The target is the small subunit of 3-isopropylmalate dehydratase, an enzyme of leucine biosynthesis.

Target sequence: MSVIIRGRVWKYGDNINTDIISPGQYMSLPVEKQAVHAMEAIDPDFAKKVQPGDILVAGNNFGSGSSRETAQMVLKHLQIGAIIADSFARIFYRNSINVGLPVVEMVNTSVIQEGDEIEVDLLAGRIINHTQGTEYKGTKLPEHLIEMVTLGGLEPYLAKKLGIS

The starting design is an 85-residue minibinder: MKQYILQDEDGYVAVIQWDPGDDEEENEDDPASVVQVYNKKGKRVLLESLPKVASALGISEEEILEDLTEEQAEKIAKAAIEKVR

Predicted starting complex, target first:
């Protein structure tokens, strides 16, 4: 079970809402078809160039808007390794954990730049920027939430821990 | 985020998730603090606002913000399972 995530940064600003992440006009499509449009309003290259394990870095209030898990499922489909933000909308944070998408709060994400290579240790709450040679502190996830995330979310966790399936 | 999980003898599982000290805006259709119930086949059969279920038991939103006790979480979990039993 790995708690280390490493990838290249896609950098955004404040108030990235769920309609920006997963445009509502495609909501009736399967997740894999929605994913080709991820972030397209502000970054038309994102869905075309994102690689498995890449890390989103954003400012305040990431994931505001709808309580539906669609945005998180789109990012999970694209195999985003983690999201680092100054703050998250609470519903987005809960839904990310529940679908197995790692989320980390960090003070002052403005120090991280587009294209940086970042390593995140979820257990330690440690963020290493290999491009800049710097280290930052992120919020630790409680151990039970790390286990849930690494198993792929709440439903896989319940299946493994409590035998429901 | 805090979490409480209860599995009953029939295999129903209640999951409660809340954030003590966070008074983020919440409503019935879009709750930030939730109660979920899964049946033994792993299907979610309930998703409800935690304050809504708690208020029916006399547990206030203030008590949720100051953090639920284990006893309060257990009462809420059992009540949620009874809503779908």
């Amino acid at each position: 079970m790995s708690v280390i995530i490493r990838g290249r940064v896609w950098k955004y600003g404040d108030n990235i809402n769920t309609d920006i992440i997963s445009p509502g006009q495609y909501m009736s499509l399967p997740v894999e078809k929605q994913a080709v449009h991820a972030m397209e309003a502000i970054d038309p290259d994102f869905a075309k160039k994102v690689q498995p394990g890449d890390i989103l870095v954003a400012g305040n209030n990431f994931g505001s808007g709808s309580s539906r898990e669609t945005a998180q499922m789109v990012l999970k489909h694209l195999q985003i390794g983690a999201i680092i933000a100054d703050s998250f909308a609470r519903i987005f944070y809960r839904n990310s954990i529940n679908v197995g998408l790692p989320v980390v709060e960090m003070v002052n994400t403005s120090v991280i730049q587009e294209g940086d290579e970042i390593e995140v240790d979820l257990l330690a709450g440690r963020i290493i920027n290999h491009t800049q040679g710097t280290e930052y502190k992120g919020t630790k996830l409680p151990e039970h939430l790390i286990e849930m995330v690494t198993l792929g979310g709440l439903e896989p966790y319940l299946a493994k821990k409590l035998g429901i399936s | 985020m805090k979490q409480y999980i209860l599995q009953d003898e029939d295999g129903y599982v209640a999951v409660i998730q809340w954030d003590p000290g966070d008074d983020e805006e919440e409503n019935e259709d879009d709750p930030a603090s939730v109660v979920q119930v899964y049946n033994k086949k792993g299907k979610r059969v309930l998703l409800e606002s935690l304050p809504k279920v708690a208020s029916a038991l006399g547990i206030s939103e203030e008590e949720i913000l100051e953090d639920l006790t284990e006893e309060q979480a257990e009462k809420i979990a059992k009540a949620a399972i009874e809503k779908v039993r």

The site on the target comprises helical residues from Arg90 to Asn98 and from His144 to Leu162, along with loop residues Ser67, Ile164 and Ser165. Every structure and binding effect described here is predicted by computation, not measured. Each variant carries two swaps in the binder and is compared with the current lead, initially the starting design.

## Variant 1: Gln17Leu/Lys41Ser

Gln17, on the binder's second strand, hydrogen-bonds to target Asn98, while loop residue Lys41 grazes target Ser165. Predicted affinity decreases sharply, and no reliable pose emerges. Leucine's side chain cannot hydrogen-bond, a plausible cost, though the swaps cannot be separated.

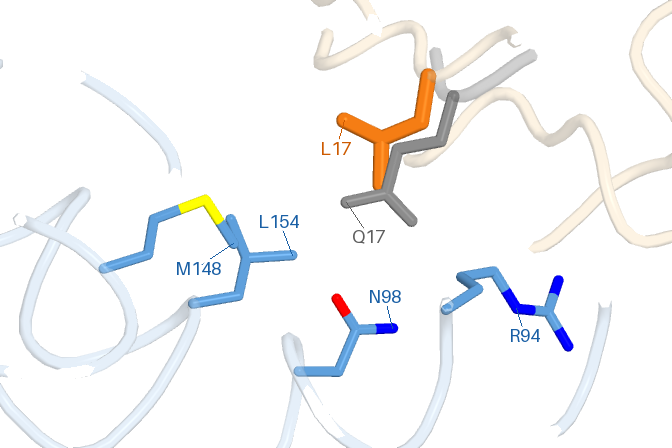
Gln17Leu near target Arg94, Asn98, Met148 and Leu154, with the old side chain gray, the new one orange and target residues blue. Here and below, any dashes link polar atoms that lie close in one sampled model; a bond that most other predictions lack is treated as absent in the text.

## Variant 2: Asp19Glu/Asp22Asn

Both binder loop residues meet target Arg90: Asp19 only marginally, Asp22 through packing and a salt bridge. The pair is predicted to boost binding and becomes the current lead. Glu19 now makes the salt bridge, while Asn22 keeps the packing. Glutamate's longer reach may suit the arginine, but either swap could be responsible.

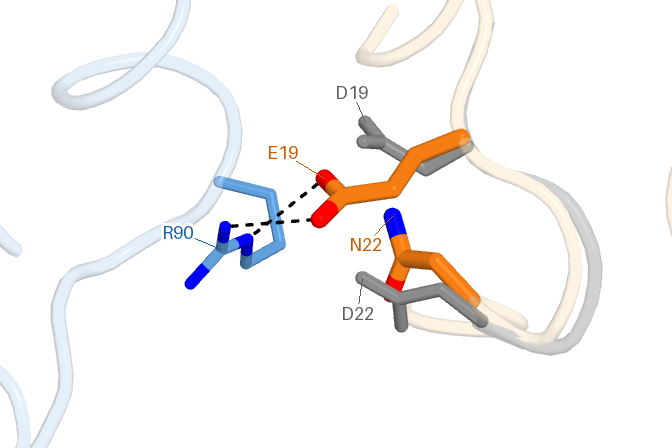
Asp19Glu and Asp22Asn beside target Arg90.

## Variant 3: Ile5Trp/Lys40Trp

Ile5, on the binder's first strand, rests against target Tyr157 and Leu158. Loop residue Lys40 shares a backbone hydrogen bond with target Ser165. The swaps are predicted to diminish binding greatly, and the binder cannot be placed with confidence. Tryptophan may be too bulky at one or both positions.

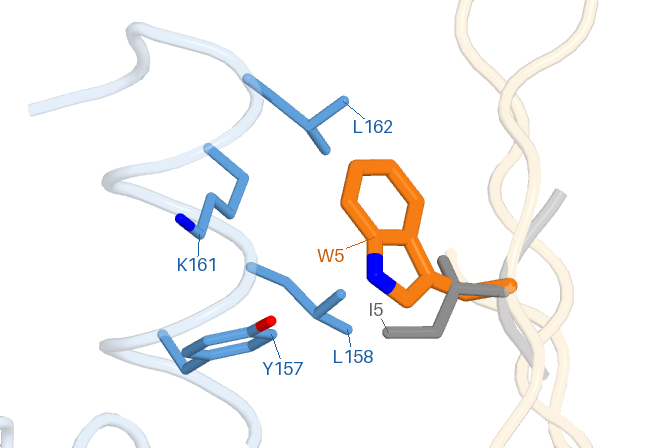
Ile5Trp near target Tyr157, Leu158, Lys161 and Leu162.

## Variant 4: Gln17Leu/Glu19Gln

In the binder, Gln17 lies against target Arg94 and hydrogen-bonds to Asn98, while Glu19 pairs with target Arg90. Predicted affinity decreases steeply. Leu17 retains only the packing, and Gln19 trades the salt bridge for packing and backbone hydrogen bonds. Its loop gains contacts with target Arg90, but binder Ile5 and Gln7 lose target Leu158 and Leu162, respectively. The two lost polar links may help position the whole sheet.

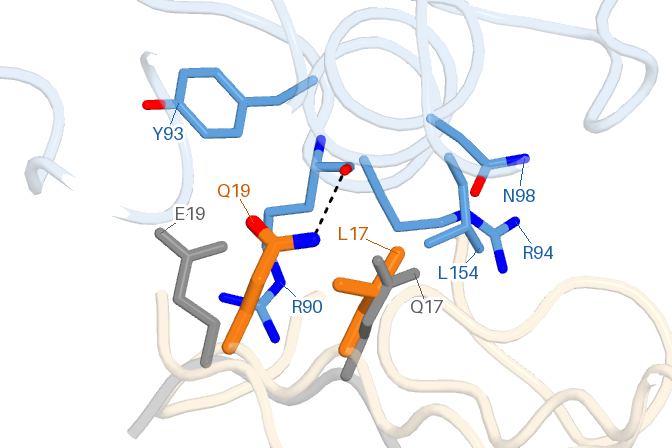
Gln17Leu and Glu19Gln with target Arg90, Tyr93, Arg94, Asn98 and Leu154.

## Variant 5: Asn22Asp/Asp30Tyr

Among the binder's loop residues, Asn22 leans on target Arg90, and Asp30 touches and hydrogen-bonds to target Ser67. This combination is predicted to diminish binding. Asp22 regains its salt bridge, while Tyr30 bonds to the backbone of target Ser67 and packs against it and Ile91. These added contacts do not explain the decline.

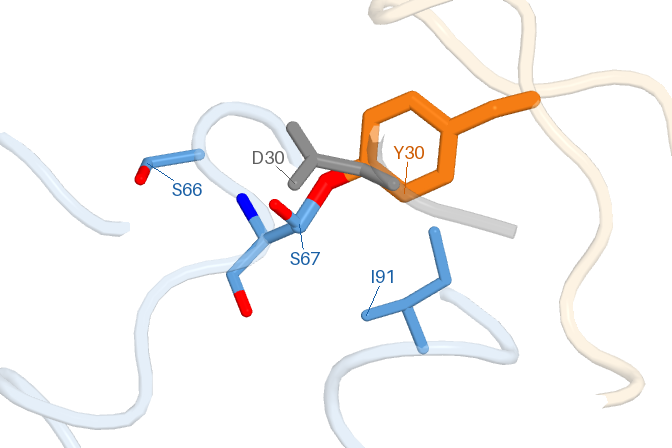
Asp30Tyr near target Ser66, Ser67 and Ile91, with the old binder overlaid on the new pose.

## Variant 6: Val13Tyr/Val15Leu

On the binder's second strand, Val13 contacts target Leu158, Leu162 and Ile164, and Val15 contacts target Leu154 and Leu158. A large decrease in affinity is predicted, with no trustworthy pose. Both replacements are bigger and lack valine's strand-favoring beta branch, so crowding or a less stable sheet may be the cause.

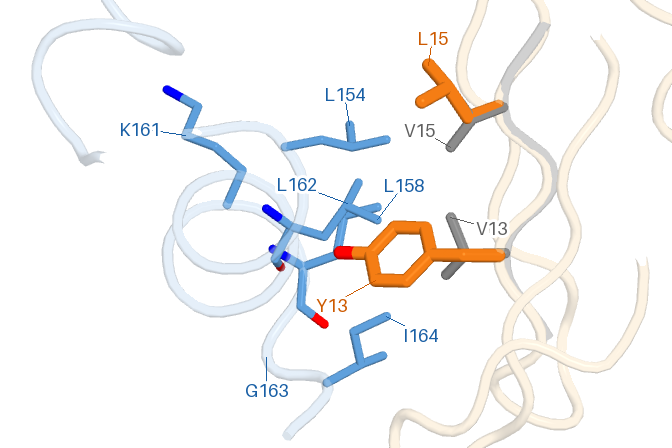
Val13Tyr and Val15Leu, overlaid on the earlier design's pose, near target Leu154, Leu158 and Lys161 through Ile164.

## Variant 7: Glu26Ala/Tyr38Phe

Binder loop residue Glu26 has no lasting target contact, whereas Tyr38, on the third strand, sits against target Leu154, Glu155, Leu158 and Ile164. Predicted affinity is essentially unchanged, and the current lead stays. Ala26 remains off the interface and Phe38 keeps the same partners, suggesting that the ring matters more than its hydroxyl.

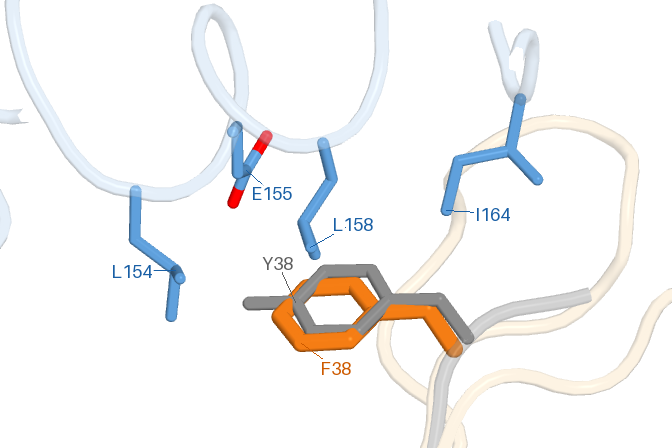
Tyr38Phe against target Leu154, Glu155, Leu158 and Ile164.

## Variant 8: Gln36Met/Pro51Tyr

Gln36, on the binder's third strand, only brushes target Asn98 and Leu154. Pro51, in its first helix, makes no steady target contact. Predicted affinity increases, and both swaps are carried forward. Met36 packs against target Leu154, where a flexible nonpolar chain plausibly fits better than an amide. Tyr51 stays off the interface but could contribute through the binder's fold.

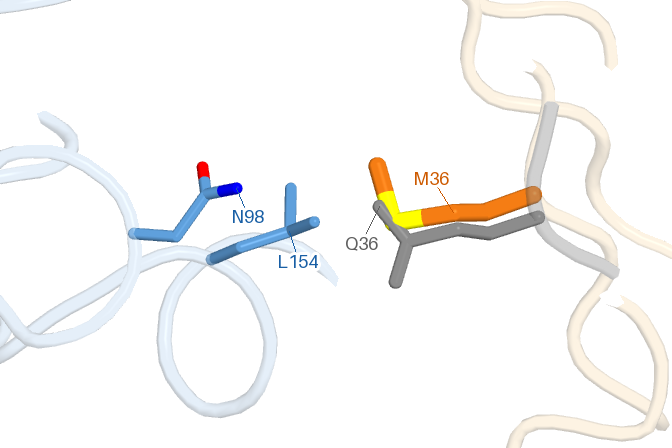
Gln36Met beside target Asn98 and Leu154.

## Variant 9: Met1Val/Lys40Phe

The binder's N-terminal Met1 reaches target Arg94, Ile97 and Leu145, while Lys40 now just skims target Ile164 and Ser165. Together the swaps are predicted to diminish binding. Val1 touches target Tyr93 instead, and Phe40 makes a backbone hydrogen bond with target Ser165. Valine is probably too short to cover methionine's patch, although phenylalanine may share the cost.

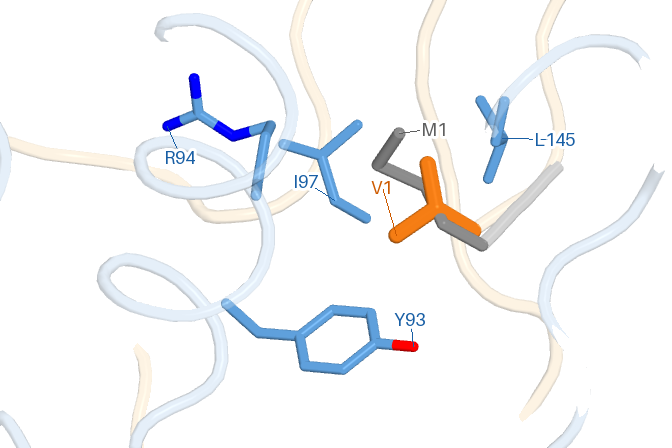
Met1Val near target Tyr93, Arg94, Ile97 and Leu145.

## Variant 10: Gln7Arg/Ala32Tyr

Gln7, on the binder's first strand, touches target Leu162 and hydrogen-bonds to its backbone. Loop residue Ala32 bonds through its own backbone to target Arg94. Predicted affinity decreases substantially. Both replacements keep those interactions, and Tyr32 adds packing on target Arg90, Ile91 and Arg94. However, binder Glu19 loses its salt bridge and Tyr38 loses target Ile164. The new ring may push Arg90 away from its partner.

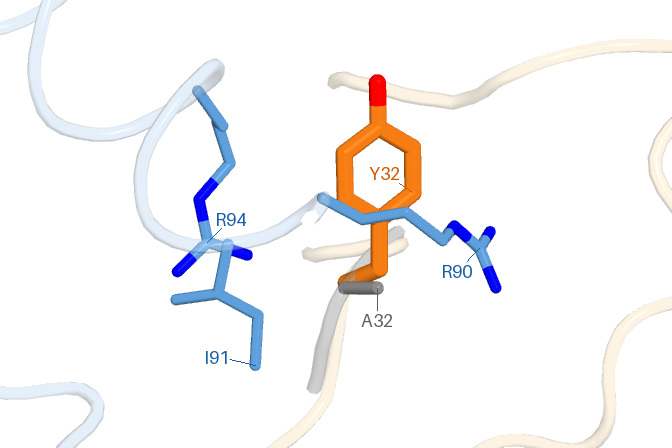
Ala32Tyr beside target Arg90, Ile91 and Arg94.

## Variant 11: Asn39Arg/Lys40Leu

These binder loop residues lie at the interface's edge, both grazing target Ile164, and Lys40 also Ser165. The prediction is a decrease in affinity. Neither replacement gains a firm contact, while binder Gln7 loses its hydrogen bond and Tyr38 loses target Ile164. Changing this loop may shift the adjoining strands.

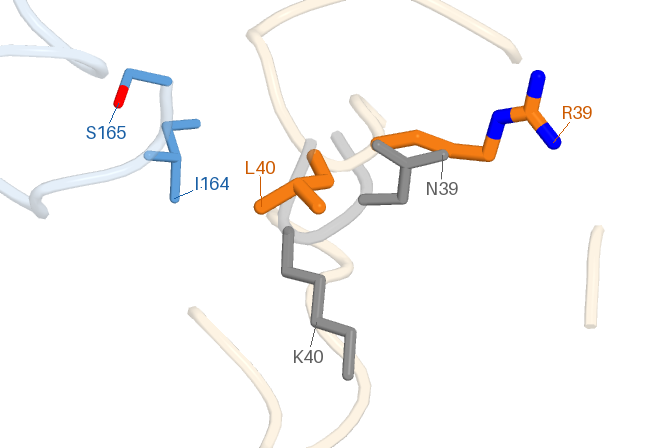
Asn39Arg and Lys40Leu near target Ile164 and Ser165.

## Variant 12: Gln17Tyr/Ala32Tyr

Binder Gln17 contacts target Arg94 and Asn98, and the backbone of binder Ala32 bonds to Arg94. The two tyrosines are predicted to diminish binding severely. Both hydrogen bonds survive, so the link to target Asn98 is not sufficient by itself. Tyr32 again presses on target Arg90 and Ile91, and binder Glu19 again loses its salt bridge. Binder Met1 also loses target Leu145, and Glu24 its packing on Arg90. The repetition points toward crowding at position 32, without clearing Tyr17.

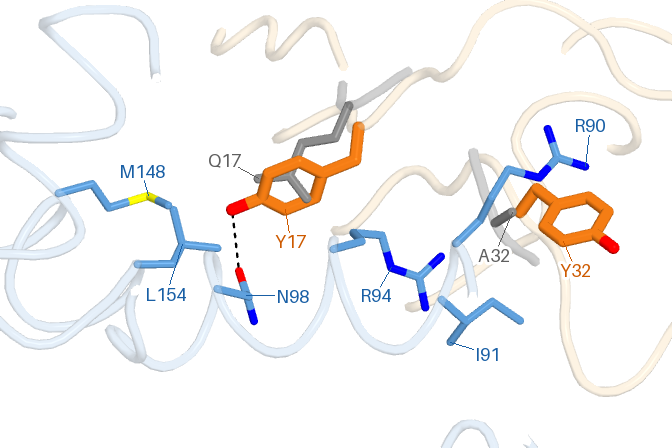
Gln17Tyr and Ala32Tyr with target Arg90, Ile91, Arg94, Asn98, Met148 and Leu154.

## Variant 13: Tyr38Glu/Lys41Arg

The binder's Tyr38 covers target Leu154, Glu155, Leu158 and Ile164, while Lys41 hardly reaches target Ser165. Predicted affinity decreases by a wide margin. Glu38 gives up the ring's packing and brings a negative charge near target Glu155, and Arg41 finds no steady partner. Binder Met1, Gln7 and Val15 also shed contacts. Repulsion and lost nonpolar cover are the likely causes.

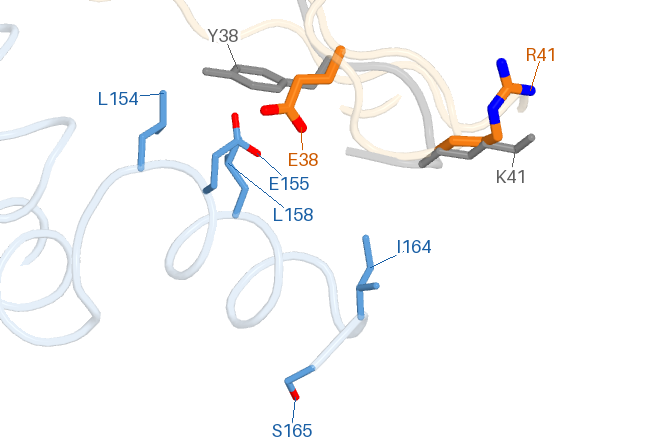
Tyr38Glu and Lys41Arg near target Leu154, Glu155, Leu158, Ile164 and Ser165.

## Variant 14: Gln3Met/Tyr38His

Gln3, on the binder's first strand, lightly touches target His144, Leu145, Met148 and Leu154, while Tyr38 occupies its largely nonpolar patch. This pair is predicted to diminish binding. Met3 gains packing on target Met148, but His38 holds only target Glu155 and Leu158, and binder Gln7 loses its hydrogen bond. A smaller, more polar ring seems a poorer match than tyrosine or phenylalanine.

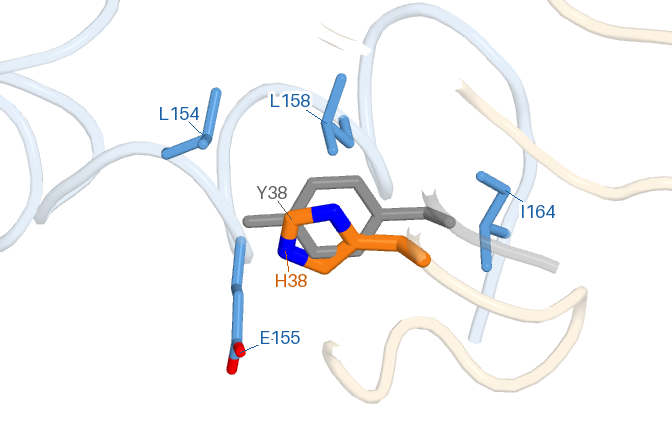
Tyr38His with target Leu154, Glu155, Leu158 and Ile164.

## Variant 15: Glu19Asp/Glu24Asp

Both binder loop glutamates engage target Arg90: Glu19 by a salt bridge, Glu24 by packing and a hydrogen bond to its backbone. Predicted affinity holds about level, so the current lead is retained. Asp19 keeps the salt bridge, while Asp24 disengages. Charge thus appears to matter more than length at position 19, and the Glu24 contacts look dispensable.

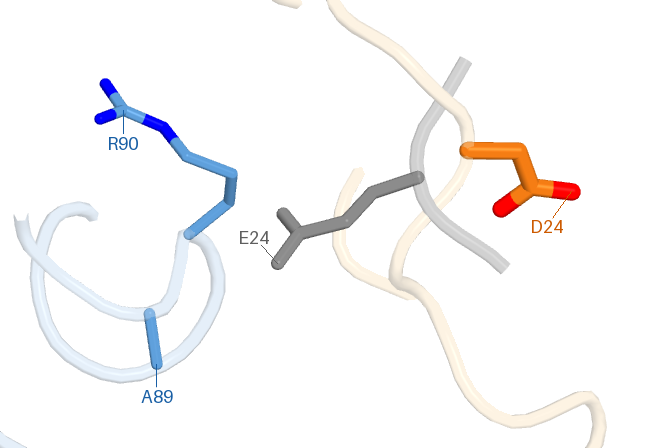
Glu24Asp near target Ala89 and Arg90.

## Variant 16: Ser33Ile/Glu61Lys

Neither of these binder loop residues has a persistent target contact. The swaps are predicted to boost binding, making this the current lead. Both new side chains also stay off the target. Binder Ala32 gains packing on target Ile91, while Glu24 and Asp30 lose theirs on target Arg90 and Ser67, respectively. The contacts offer no clear explanation, though Ile33 might reshape its loop.

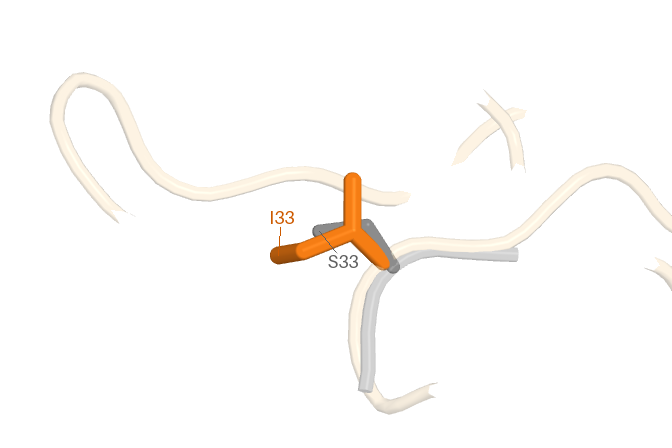
Ser33Ile, with no target residue close enough to be drawn.

## Variant 17: Glu19Arg/Val34Ala

Binder Glu19 pairs with target Arg90, and Val34, on the third strand, rests on target Arg94. Predicted affinity decreases markedly. Arg19 turns to target Tyr93 and forms a salt bridge with target Glu105, while Ala34 still touches Arg94. Binder Asn22 and Asp30 gain contacts, but Ile5 and Val13 both lose target Leu158. Charge reversal or the smaller side chain may unseat the sheet.

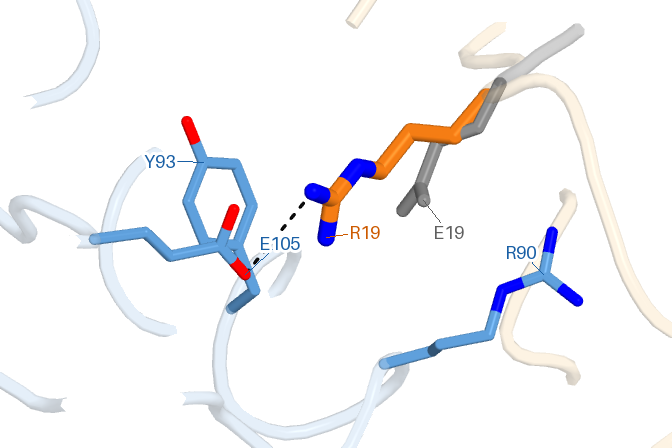
Glu19Arg with target Arg90, Tyr93 and Glu105.

## Variant 18: Glu19Asp/Val53Ile

Glu19 supplies the binder's salt bridge to target Arg90, while Val53, in its first helix, has no steady target contact. The pair is predicted to diminish binding greatly. Asp19 keeps the bridge and Ile53 stays off the interface. Binder Asn22 and Glu24 gain contacts with target Arg90, but Gln17 loses target Arg94 and Ala32 loses Ile91. Since Glu19Asp was tolerated in an earlier lead, Ile53 may disturb the fold, or aspartate may fit this lead less well.

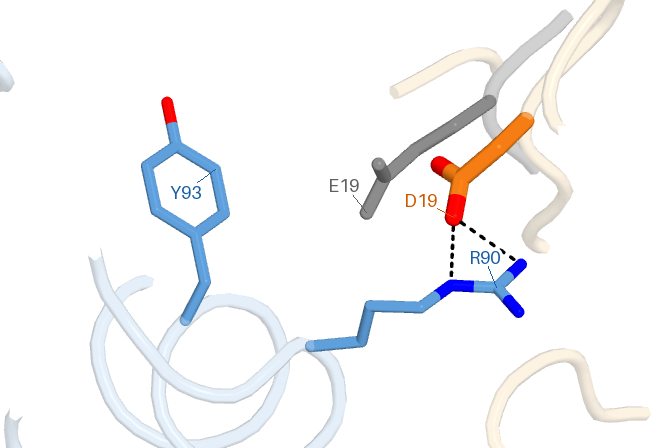
Glu19Asp beside target Arg90 and Tyr93.

## What the target wants

The best design is variant 16, which carries Asp19Glu/Asp22Asn/Ser33Ile/Gln36Met/Pro51Tyr/Glu61Lys. Its predicted affinity is far above that of the starting design, and its interface is modelled with confidence.

Final sequence: MKQYILQDEDGYVAVIQWEPGNDEEENEDDPAIVVMVYNKKGKRVLLESLYKVASALGISKEEILEDLTEEQAEKIAKAAIEKVR

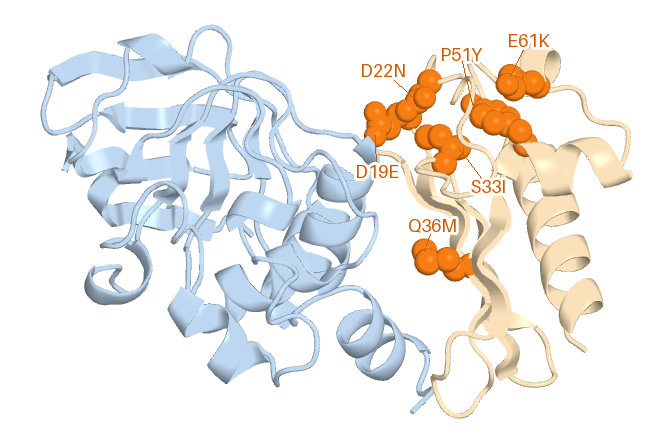
The final complex, with the target pale blue, the binder pale orange and side chains that differ from the start as orange spheres.

The predictions favor a binder sheet that lays nonpolar side chains over target Leu154, Leu158, Leu162 and Ile164: isoleucine at 5, compact valines at 13 and 15, methionine at 36, and tyrosine or phenylalanine at 38. A long nonpolar residue at binder position 1 reaches target Ile97 and Leu145.

Around this core, they favor an acid at binder position 19 for target Arg90, a small residue at 32, and valine at 34 against target Arg94. The best design also keeps hydrogen bonds from binder Gln17 to target Asn98, Gln7 to the Leu162 backbone, Asp30 to Ser67, the backbone at 31 and 32 to Arg94, and the backbone at 40 to Ser165.

They disfavor extra bulk at binder positions 5, 13, 15 and 32, leucine or tyrosine at 17, a neutral or positive residue at 19, glutamate or histidine at 38, and hydrophobic replacements for Lys40. Because every swap came paired, these assignments remain inferences. Added contacts alone are a poor guide, and positions off the interface can also shift predicted affinity.